# Reading the interface of a minibinder against a RelE/StbE toxin

The surface this binder covers is made of several helices and an adjoining patch of strands, with aliphatic and aromatic side chains lying among lysines and small polar residues. It belongs to the target, a type II toxin-antitoxin system mRNA interferase toxin of the RelE/StbE family from Mergibacter septicus. All structures and binding effects here are computed, so they are plausible guesses rather than measurements.

Target sequence, possibly one domain of the protein: MKNESNKVQNYVLSKRFKKDITNLSKSHPEILISKRFTEVFNLLINGKPLPEIYKDHALSGNMQGIRDCHIYNDLILLYEIKEDVISFIRLGSHSELFD

Starting minibinder, 83 residues: NKNKKKKKFTKEDVKELLKSFDFEPEKELEENIDKYKKDKNKKESLEEFIKEIKKFKKVTPKGQKFVLDILLLVAKENLKKLQ

This is the structural model for those sequences.
């Protein structure tokens, strides 16, 4: 009751996501401490909707079930939610993630 | 020497990361962050820092664990560079 307006999600970090984080920490460490980075992960982990500025949407085709949101214009988070588990899959630029 | 190396994630960034997630570190963790700034035993200090984060993660509420996971990833990457 007191600890939820929305349910806190269990999460897993994929191996690729972990590497994406360590790469980001070397190339753009300022992003890790930015308001947008913190807000997106806090909202997702606490089961809250993302504001429109993050352009959160479902992917289709061979990526059905995966969601795409834009922490920055060219910093994309790919994630998936099944029941009460969120899987953080990738974090990177459009070219890094899609070719 | 040219600035070929990219910016590194510093101890100040550790403190800012924790603050941005509203994580209030205990004094012991803050001391570990400060200790490895100019420590000749950087590897040992970083190994101890990683141990401390893992301990804190076990008792940290689920909604606040994520920042510790990020910190572990960065700390472990920095440790690899020292080996």
């Amino acid at each position: 009751m007191k600890n939820e307006s929305n349910k806190v999600q269990n999460y897993v970090l994929s191996k690729r996501f972990k590497k994406d984080i360590t790469n980001l920490s070397k190339s753009h460490p300022e992003i890790l401490i930015s308001k947008r980075f913190t807000e997106v992960f806090n909202l997702l982990i606490n089961g809250k909707p993302l504001p429109e500025i993050y352009k959160d949407h479902a992917l289709s085709g061979n990526m059905q079930g995966i969601r795409d949101c834009h922490i920055y214009n060219d910093l994309i988070l790919l994630y998936e939610i099944k029941e009460d588990v969120i899987s953080f899959i990738r974090l990177g630029s459009h070219s890094e993630l899609f070719d | 020497n040219k600035n070929k190396k990219k910016k590194k994630f510093t101890k100040e960034d550790v403190k800012e990361l924790l603050k941005s997630f509203d994580f209030e570190p205990e004094k012991e963790l803050e001391e570990n962050i400060d200790k490895y700034k100019k420590d000749k035993n950087k590897k040992e200090s970083l190994e101890e820092f990683i141990k401390e984060i893992k301990k804190f993660k076990k008792v940290t509420p689920k909604g606040q664990k994520f920042v510790l996971d990020i910190l572990l990833l960065v700390a472990k990457e920095n440790l690899k560079k020292l080996q």

Each mutant is made from, and compared with, the parent sequence, meaning the best design so far.

## 1. L17M+K62S+L73Y

L17M+K62S+L73Y is predicted to bind far worse. In the parent sequence, L17 on helix 1 touches target I33. On helix 4, K62 lies against target V8 and hydrogen-bonds to target N10, while L73 meets target K18 and I21. The mutant cannot be placed reliably on the target, and no single mutation can be blamed.

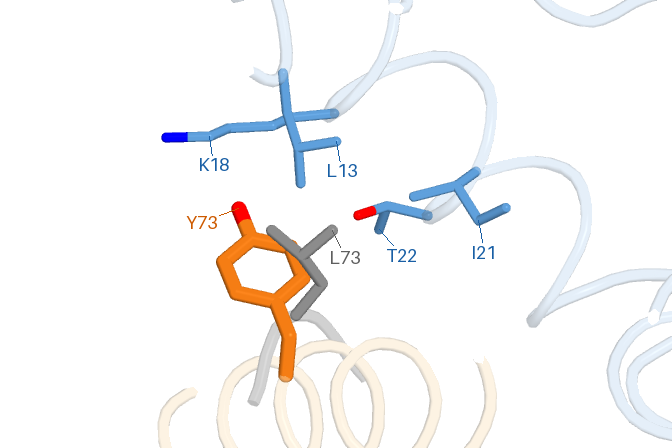
Binder L73Y beside target L13, K18, I21 and T22, with the old side chain gray, the new one orange and target residues blue. Throughout, dashed lines are the polar contacts of just the one model drawn; the description keeps to bonds found in a majority of the models.

## 2. S20A+E77Q+K81Q

With S20A+E77Q+K81Q, predicted binding is about the same, and the parent sequence stays. Binder A20 still touches target T38 but loses serine's hydrogen bond. Q77 rests against target T22 and K26 without the former salt bridge to K26, and Q81 only grazes that lysine. Both polar interactions appear dispensable, although the mutations could offset one another.

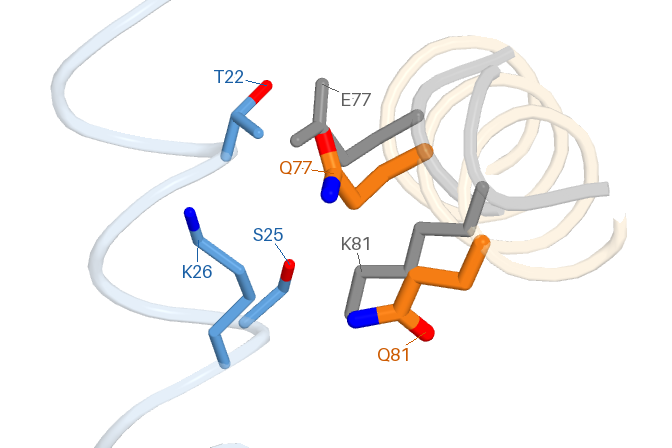
Binder E77Q and K81Q with target T22, S25 and K26.

## 3. L17F

L17F is predicted to bind worse. The ring extends leucine's contact with target I33 to target L32 and T38, but its neighbors change too: binder E16 leaves target I33, S20 loses its hydrogen bond, and F21 trades target F37 for F41. The extra bulk may disturb how helix 1 sits.

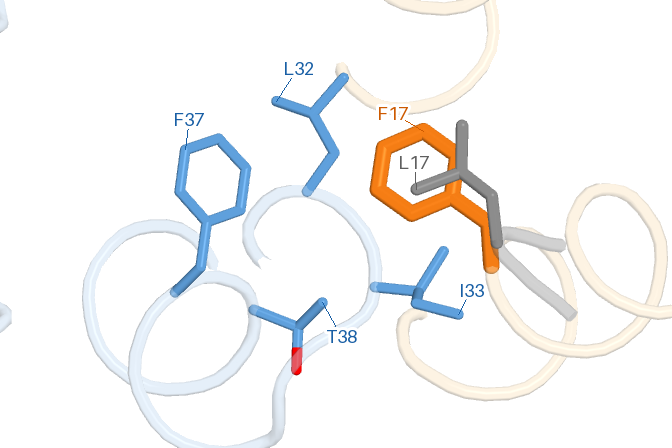
Binder L17F among target L32, I33, F37 and T38.

## 4. F66W

Far worse binding is predicted for F66W. Binder F66 occupies a hydrophobic patch of target Y11, F41, I45 and F88. Tryptophan keeps the backbone hydrogen bond to target Y11 but loses F88, and binder S20, F21 and D69 also lose interactions. The larger ring probably fits this patch poorly.

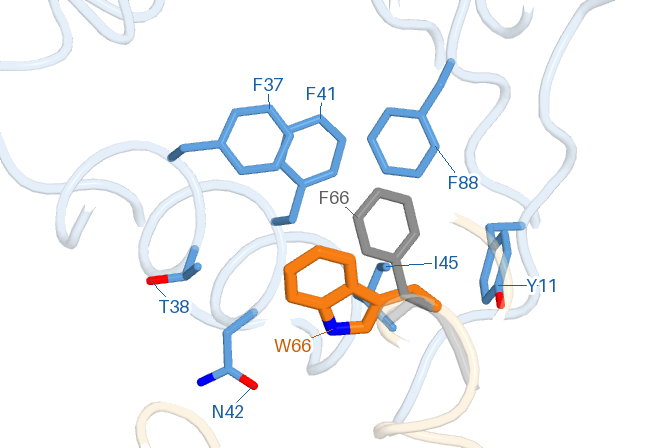
Binder F66W with target residues including Y11, F41, I45 and F88.

## 5. L73W

L73W is predicted to bind much worse. Leucine fits against target K18 and I21, whereas the tryptophan mutant has no dependable bound arrangement. This single mutation shows that position 73 is sensitive, perhaps because there is little room against the target helix.

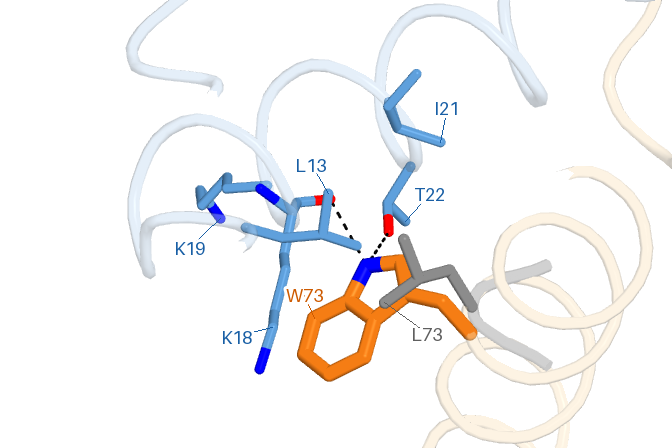
Binder L73W near target L13, K18, K19, I21 and T22.

## 6. L17Y+F66Y+L73F

For L17Y+F66Y+L73F, the prediction is far worse binding. All three parent residues touch hydrophobic target side chains, and the replacements add bulk, hydroxyl groups or both. Crowding or the cost of burying a hydroxyl could be responsible, but the complex is too uncertain to tell.

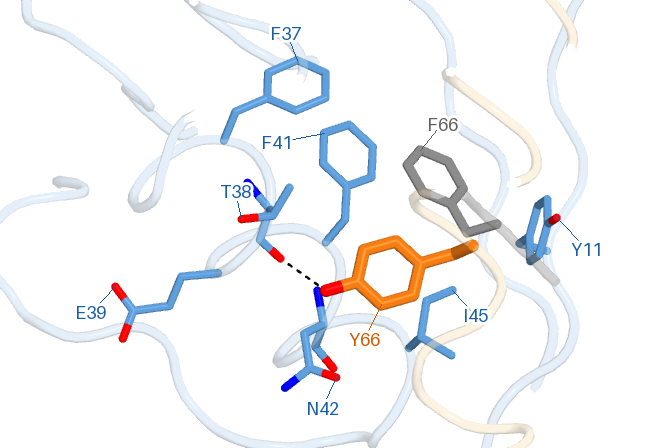
Binder F66Y with target residues including Y11, F41, N42 and I45.

## 7. F21Q

F21Q is predicted to bind worse. The binder's phenylalanine on helix 1 lies across target F37, T38 and N42. Glutamine replaces that packing with a hydrogen bond to the backbone of target T38, which apparently does not repay the loss of the ring.

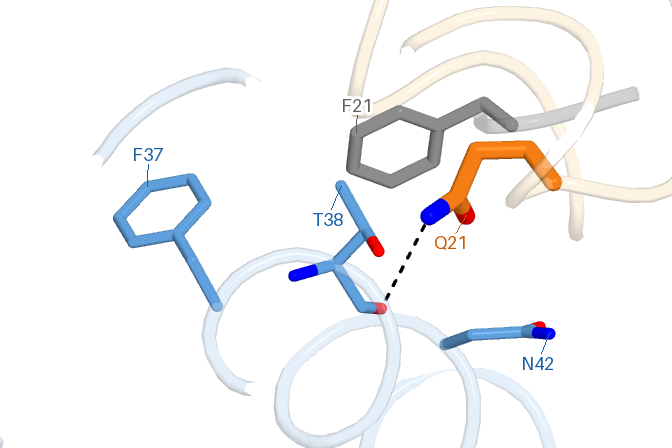
Binder F21Q facing target F37, T38 and N42.

## 8. K62R+D69S+K81I

The mutant K62R+D69S+K81I is predicted to bind far worse. It alters the side chains that hydrogen-bond to target N10 and Y11, along with one that touches target K26. With no trustworthy placement of the mutant, the contacts cannot say which change matters.

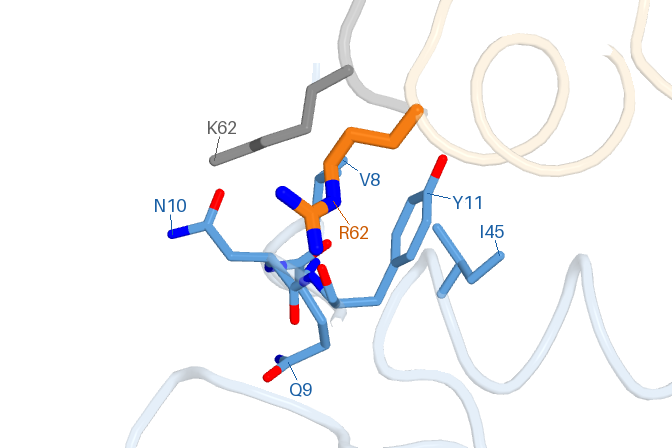
Binder K62R, laid onto the parent's pose, with target V8, Q9, N10, Y11 and I45.

## 9. L73I

L73I leaves predicted binding essentially unchanged and is not carried forward. Isoleucine touches target K18 and I21 just as leucine does. Different branching seems acceptable when size and hydrophobicity are preserved.

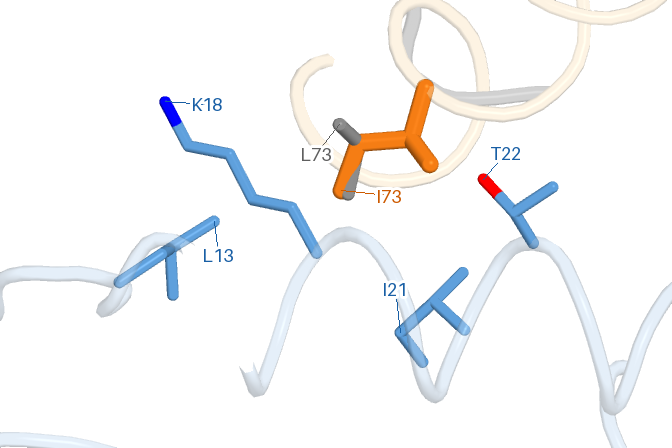
Binder L73I alongside target L13, K18, I21 and T22.

## 10. K6L+V74T+E77K

K6L+V74T+E77K is predicted to bind far worse. Binder position 6 moves from target K26 and S27 to P29, and T74 only brushes target S25, where valine sits closely. K77 replaces the salt bridge to target K26 with a nearby positive charge. Since the mutant carrying neutral Q77 is tolerated, repulsion is a reasonable suspect, though it is not tested alone.

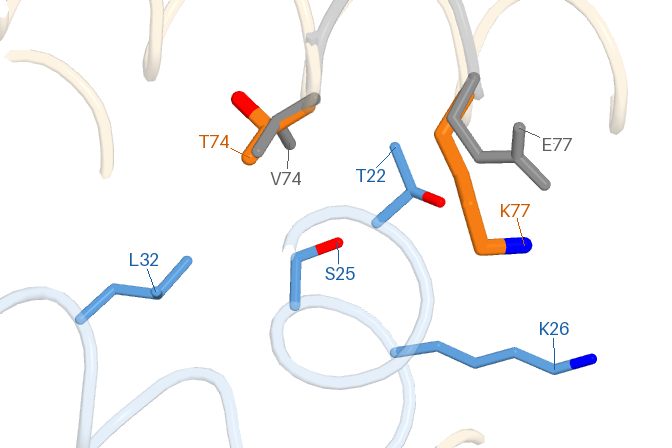
Binder E77K and V74T with target T22, S25, K26 and L32.

## 11. Y36L

Y36L is predicted to bind better, and this mutant becomes the parent sequence. Neither side chain at this binder loop position makes lasting contact with the target. Elsewhere, binder K6 gains target P29 and E30, and D13 gains target I33, while F21 loses target F37 and D69 loses its packing against target Y11. The benefit is presumably indirect, perhaps through the binder's own fold, but the contacts do not establish a cause.

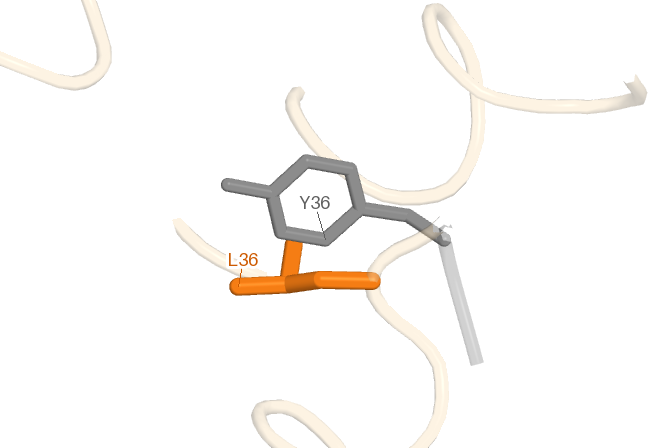
Binder Y36L, with no target residue close enough to draw.

## 12. F21Y

Against the new parent sequence, F21Y is predicted to bind worse. Tyrosine retains target T38 and N42 but loses F41, and binder K6 gives up its new contacts. Together with F21Q, this suggests that polar groups suit the site less well than a plain phenyl ring.

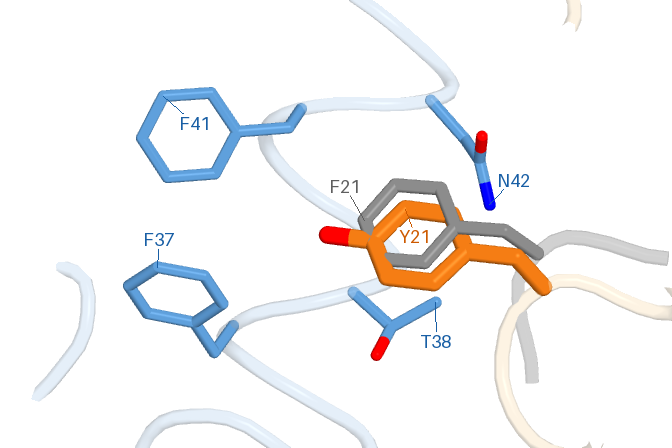
Binder F21Y next to target F37, T38, F41 and N42.

## 13. K8M+L17F+L73T

Predicted binding is far worse with K8M+L17F+L73T. Binder position 8 loses a glancing contact with target P29, and F17 reaches target L32 as well as I33. T73 keeps target K18 but loses I21. A small polar residue plausibly covers that isoleucine poorly, although the other mutations may contribute.

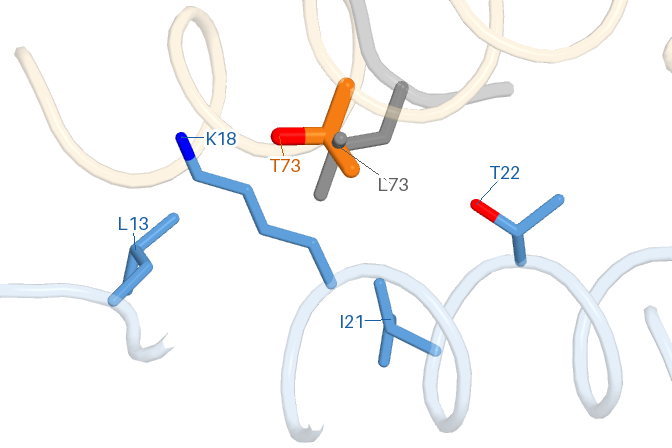
Binder L73T with target L13, K18, I21 and T22.

## 14. E16K+L17F+K62L

E16K+L17F+K62L is predicted to bind better, and all three mutations join Y36L in the parent sequence. Binder positions 16 and 17 still touch target I33. L62 gives up lysine's hydrogen bond to target N10 and instead lies along target V8, Q9, N10 and Y11.

That broader packing is an appealing explanation, but K62L is never isolated. L17F alone is predicted to weaken an earlier parent, so here it may either suit its new surroundings or be outweighed by its companions.

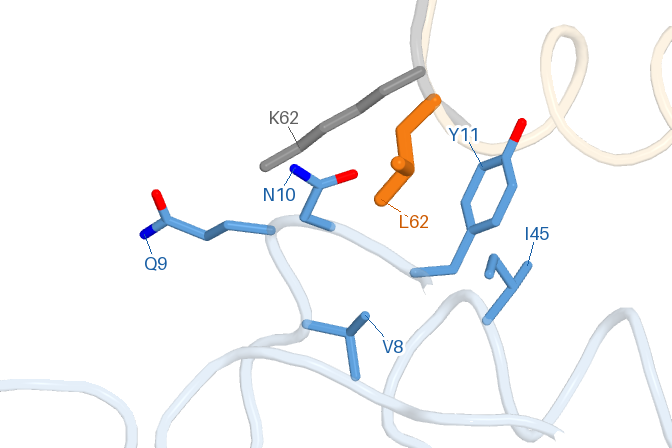
Binder K62L beside target V8, Q9, N10, Y11 and I45.

## 15. F17M+F21M+F66I

F17M+F21M+F66I is predicted to bind far worse. Binder M17 retains target I33, but M21 loses target F37 and N42, and I66 loses target L13. Binder I70 also shifts from target I21 to F37. Removing three rings probably leaves the interface less well filled, though their separate contributions are unknown.

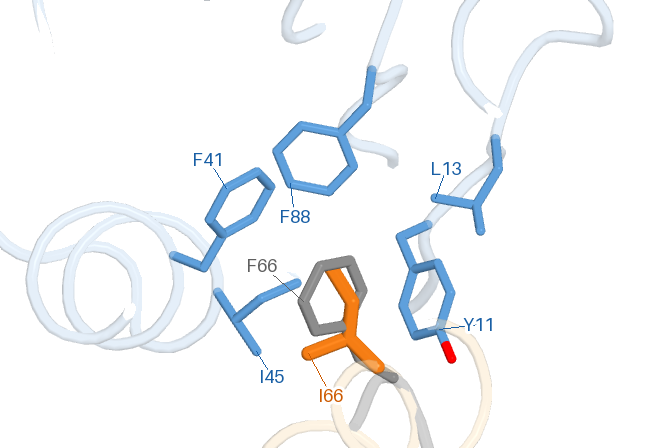
Binder F66I among target Y11, L13, F41, I45 and F88.

## 16. K15I

For K15I, binding is predicted to be much worse. Neither residue at this helix 1 position steadily touches the target. Binder K16 loses target I33 and F21 loses target F37, while binder F9 and D13 gain contacts. Replacing a helix-friendly lysine with a beta-branched residue may unsettle the helix, but the contacts do not explain so large a drop.

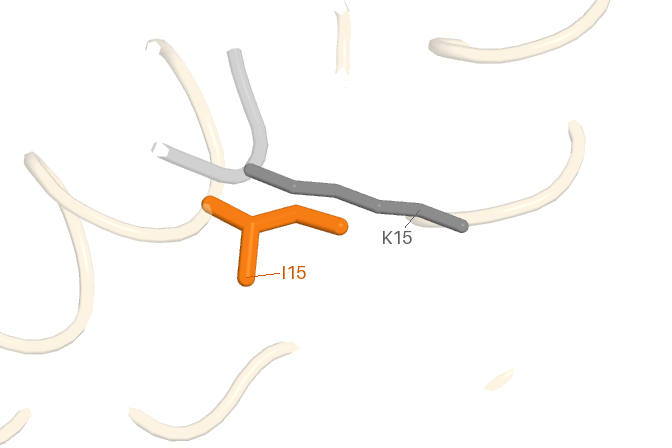
Binder K15I, with no target residue near enough to show.

## 17. F9M

F9M is predicted to bind far worse. In the current parent sequence, the loop residue F9 has no persistent target contact, and methionine only skims target P29 and I33. These contacts leave the result unexplained, though the ring might support the binder's own structure.

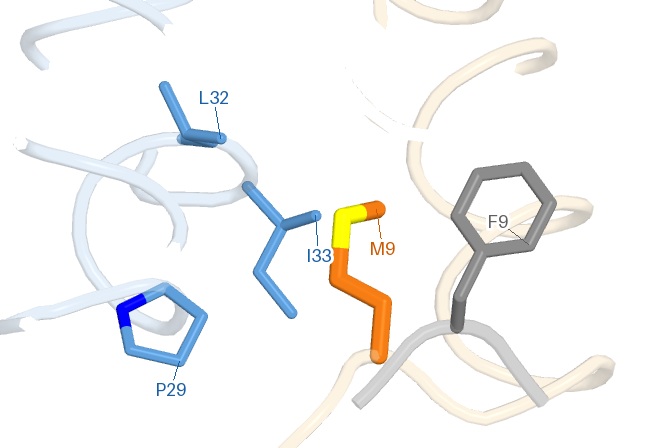
Binder F9M, with the old binder laid onto the new pose, near target P29, L32 and I33.

## What this target wants from a binder

The best design carries E16K+L17F+Y36L+K62L. It is predicted to bind far better than the starting design, with a confidently modelled interface.

Final sequence: NKNKKKKKFTKEDVKKFLKSFDFEPEKELEENIDKLKKDKNKKESLEEFIKEIKKFKKVTPLGQKFVLDILLLVAKENLKKLQ

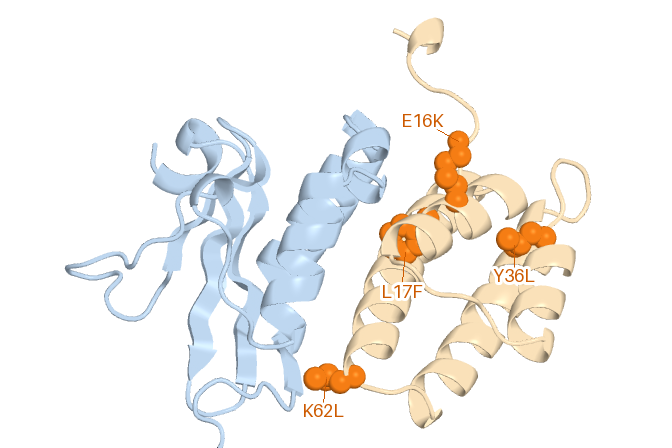
The whole final complex, with the target pale blue, the binder pale orange and side chains that differ from the start as orange spheres.

The predictions favor closely fitted hydrophobic side chains along binder helix 4. Phenylalanine at 66 suits the patch around target Y11, F41, I45 and F88, and leucine or isoleucine at 73 suits target K18 and I21. Leucine at 62, covering target V8 through Y11, belongs to the best combination. On helix 1, phenylalanine is preferred at 21 against target F37, T38 and N42, while K16 and F17 cover target I33.

Among the polar contacts, binder D69 retains its hydrogen bond to target Y11, and position 77 appears to accept glutamate or glutamine opposite target K26. Residues without steady target contact matter too, with F9, K15 and L36 each favored over the alternative tried.

The predictions argue against tryptophan at binder positions 66 and 73, and against glutamine or tyrosine at 21. More tentatively, because the evidence comes from combined mutations, they also discourage other aromatic residues or threonine at 73, removing the interface phenylalanines together, and placing a positive charge at 77.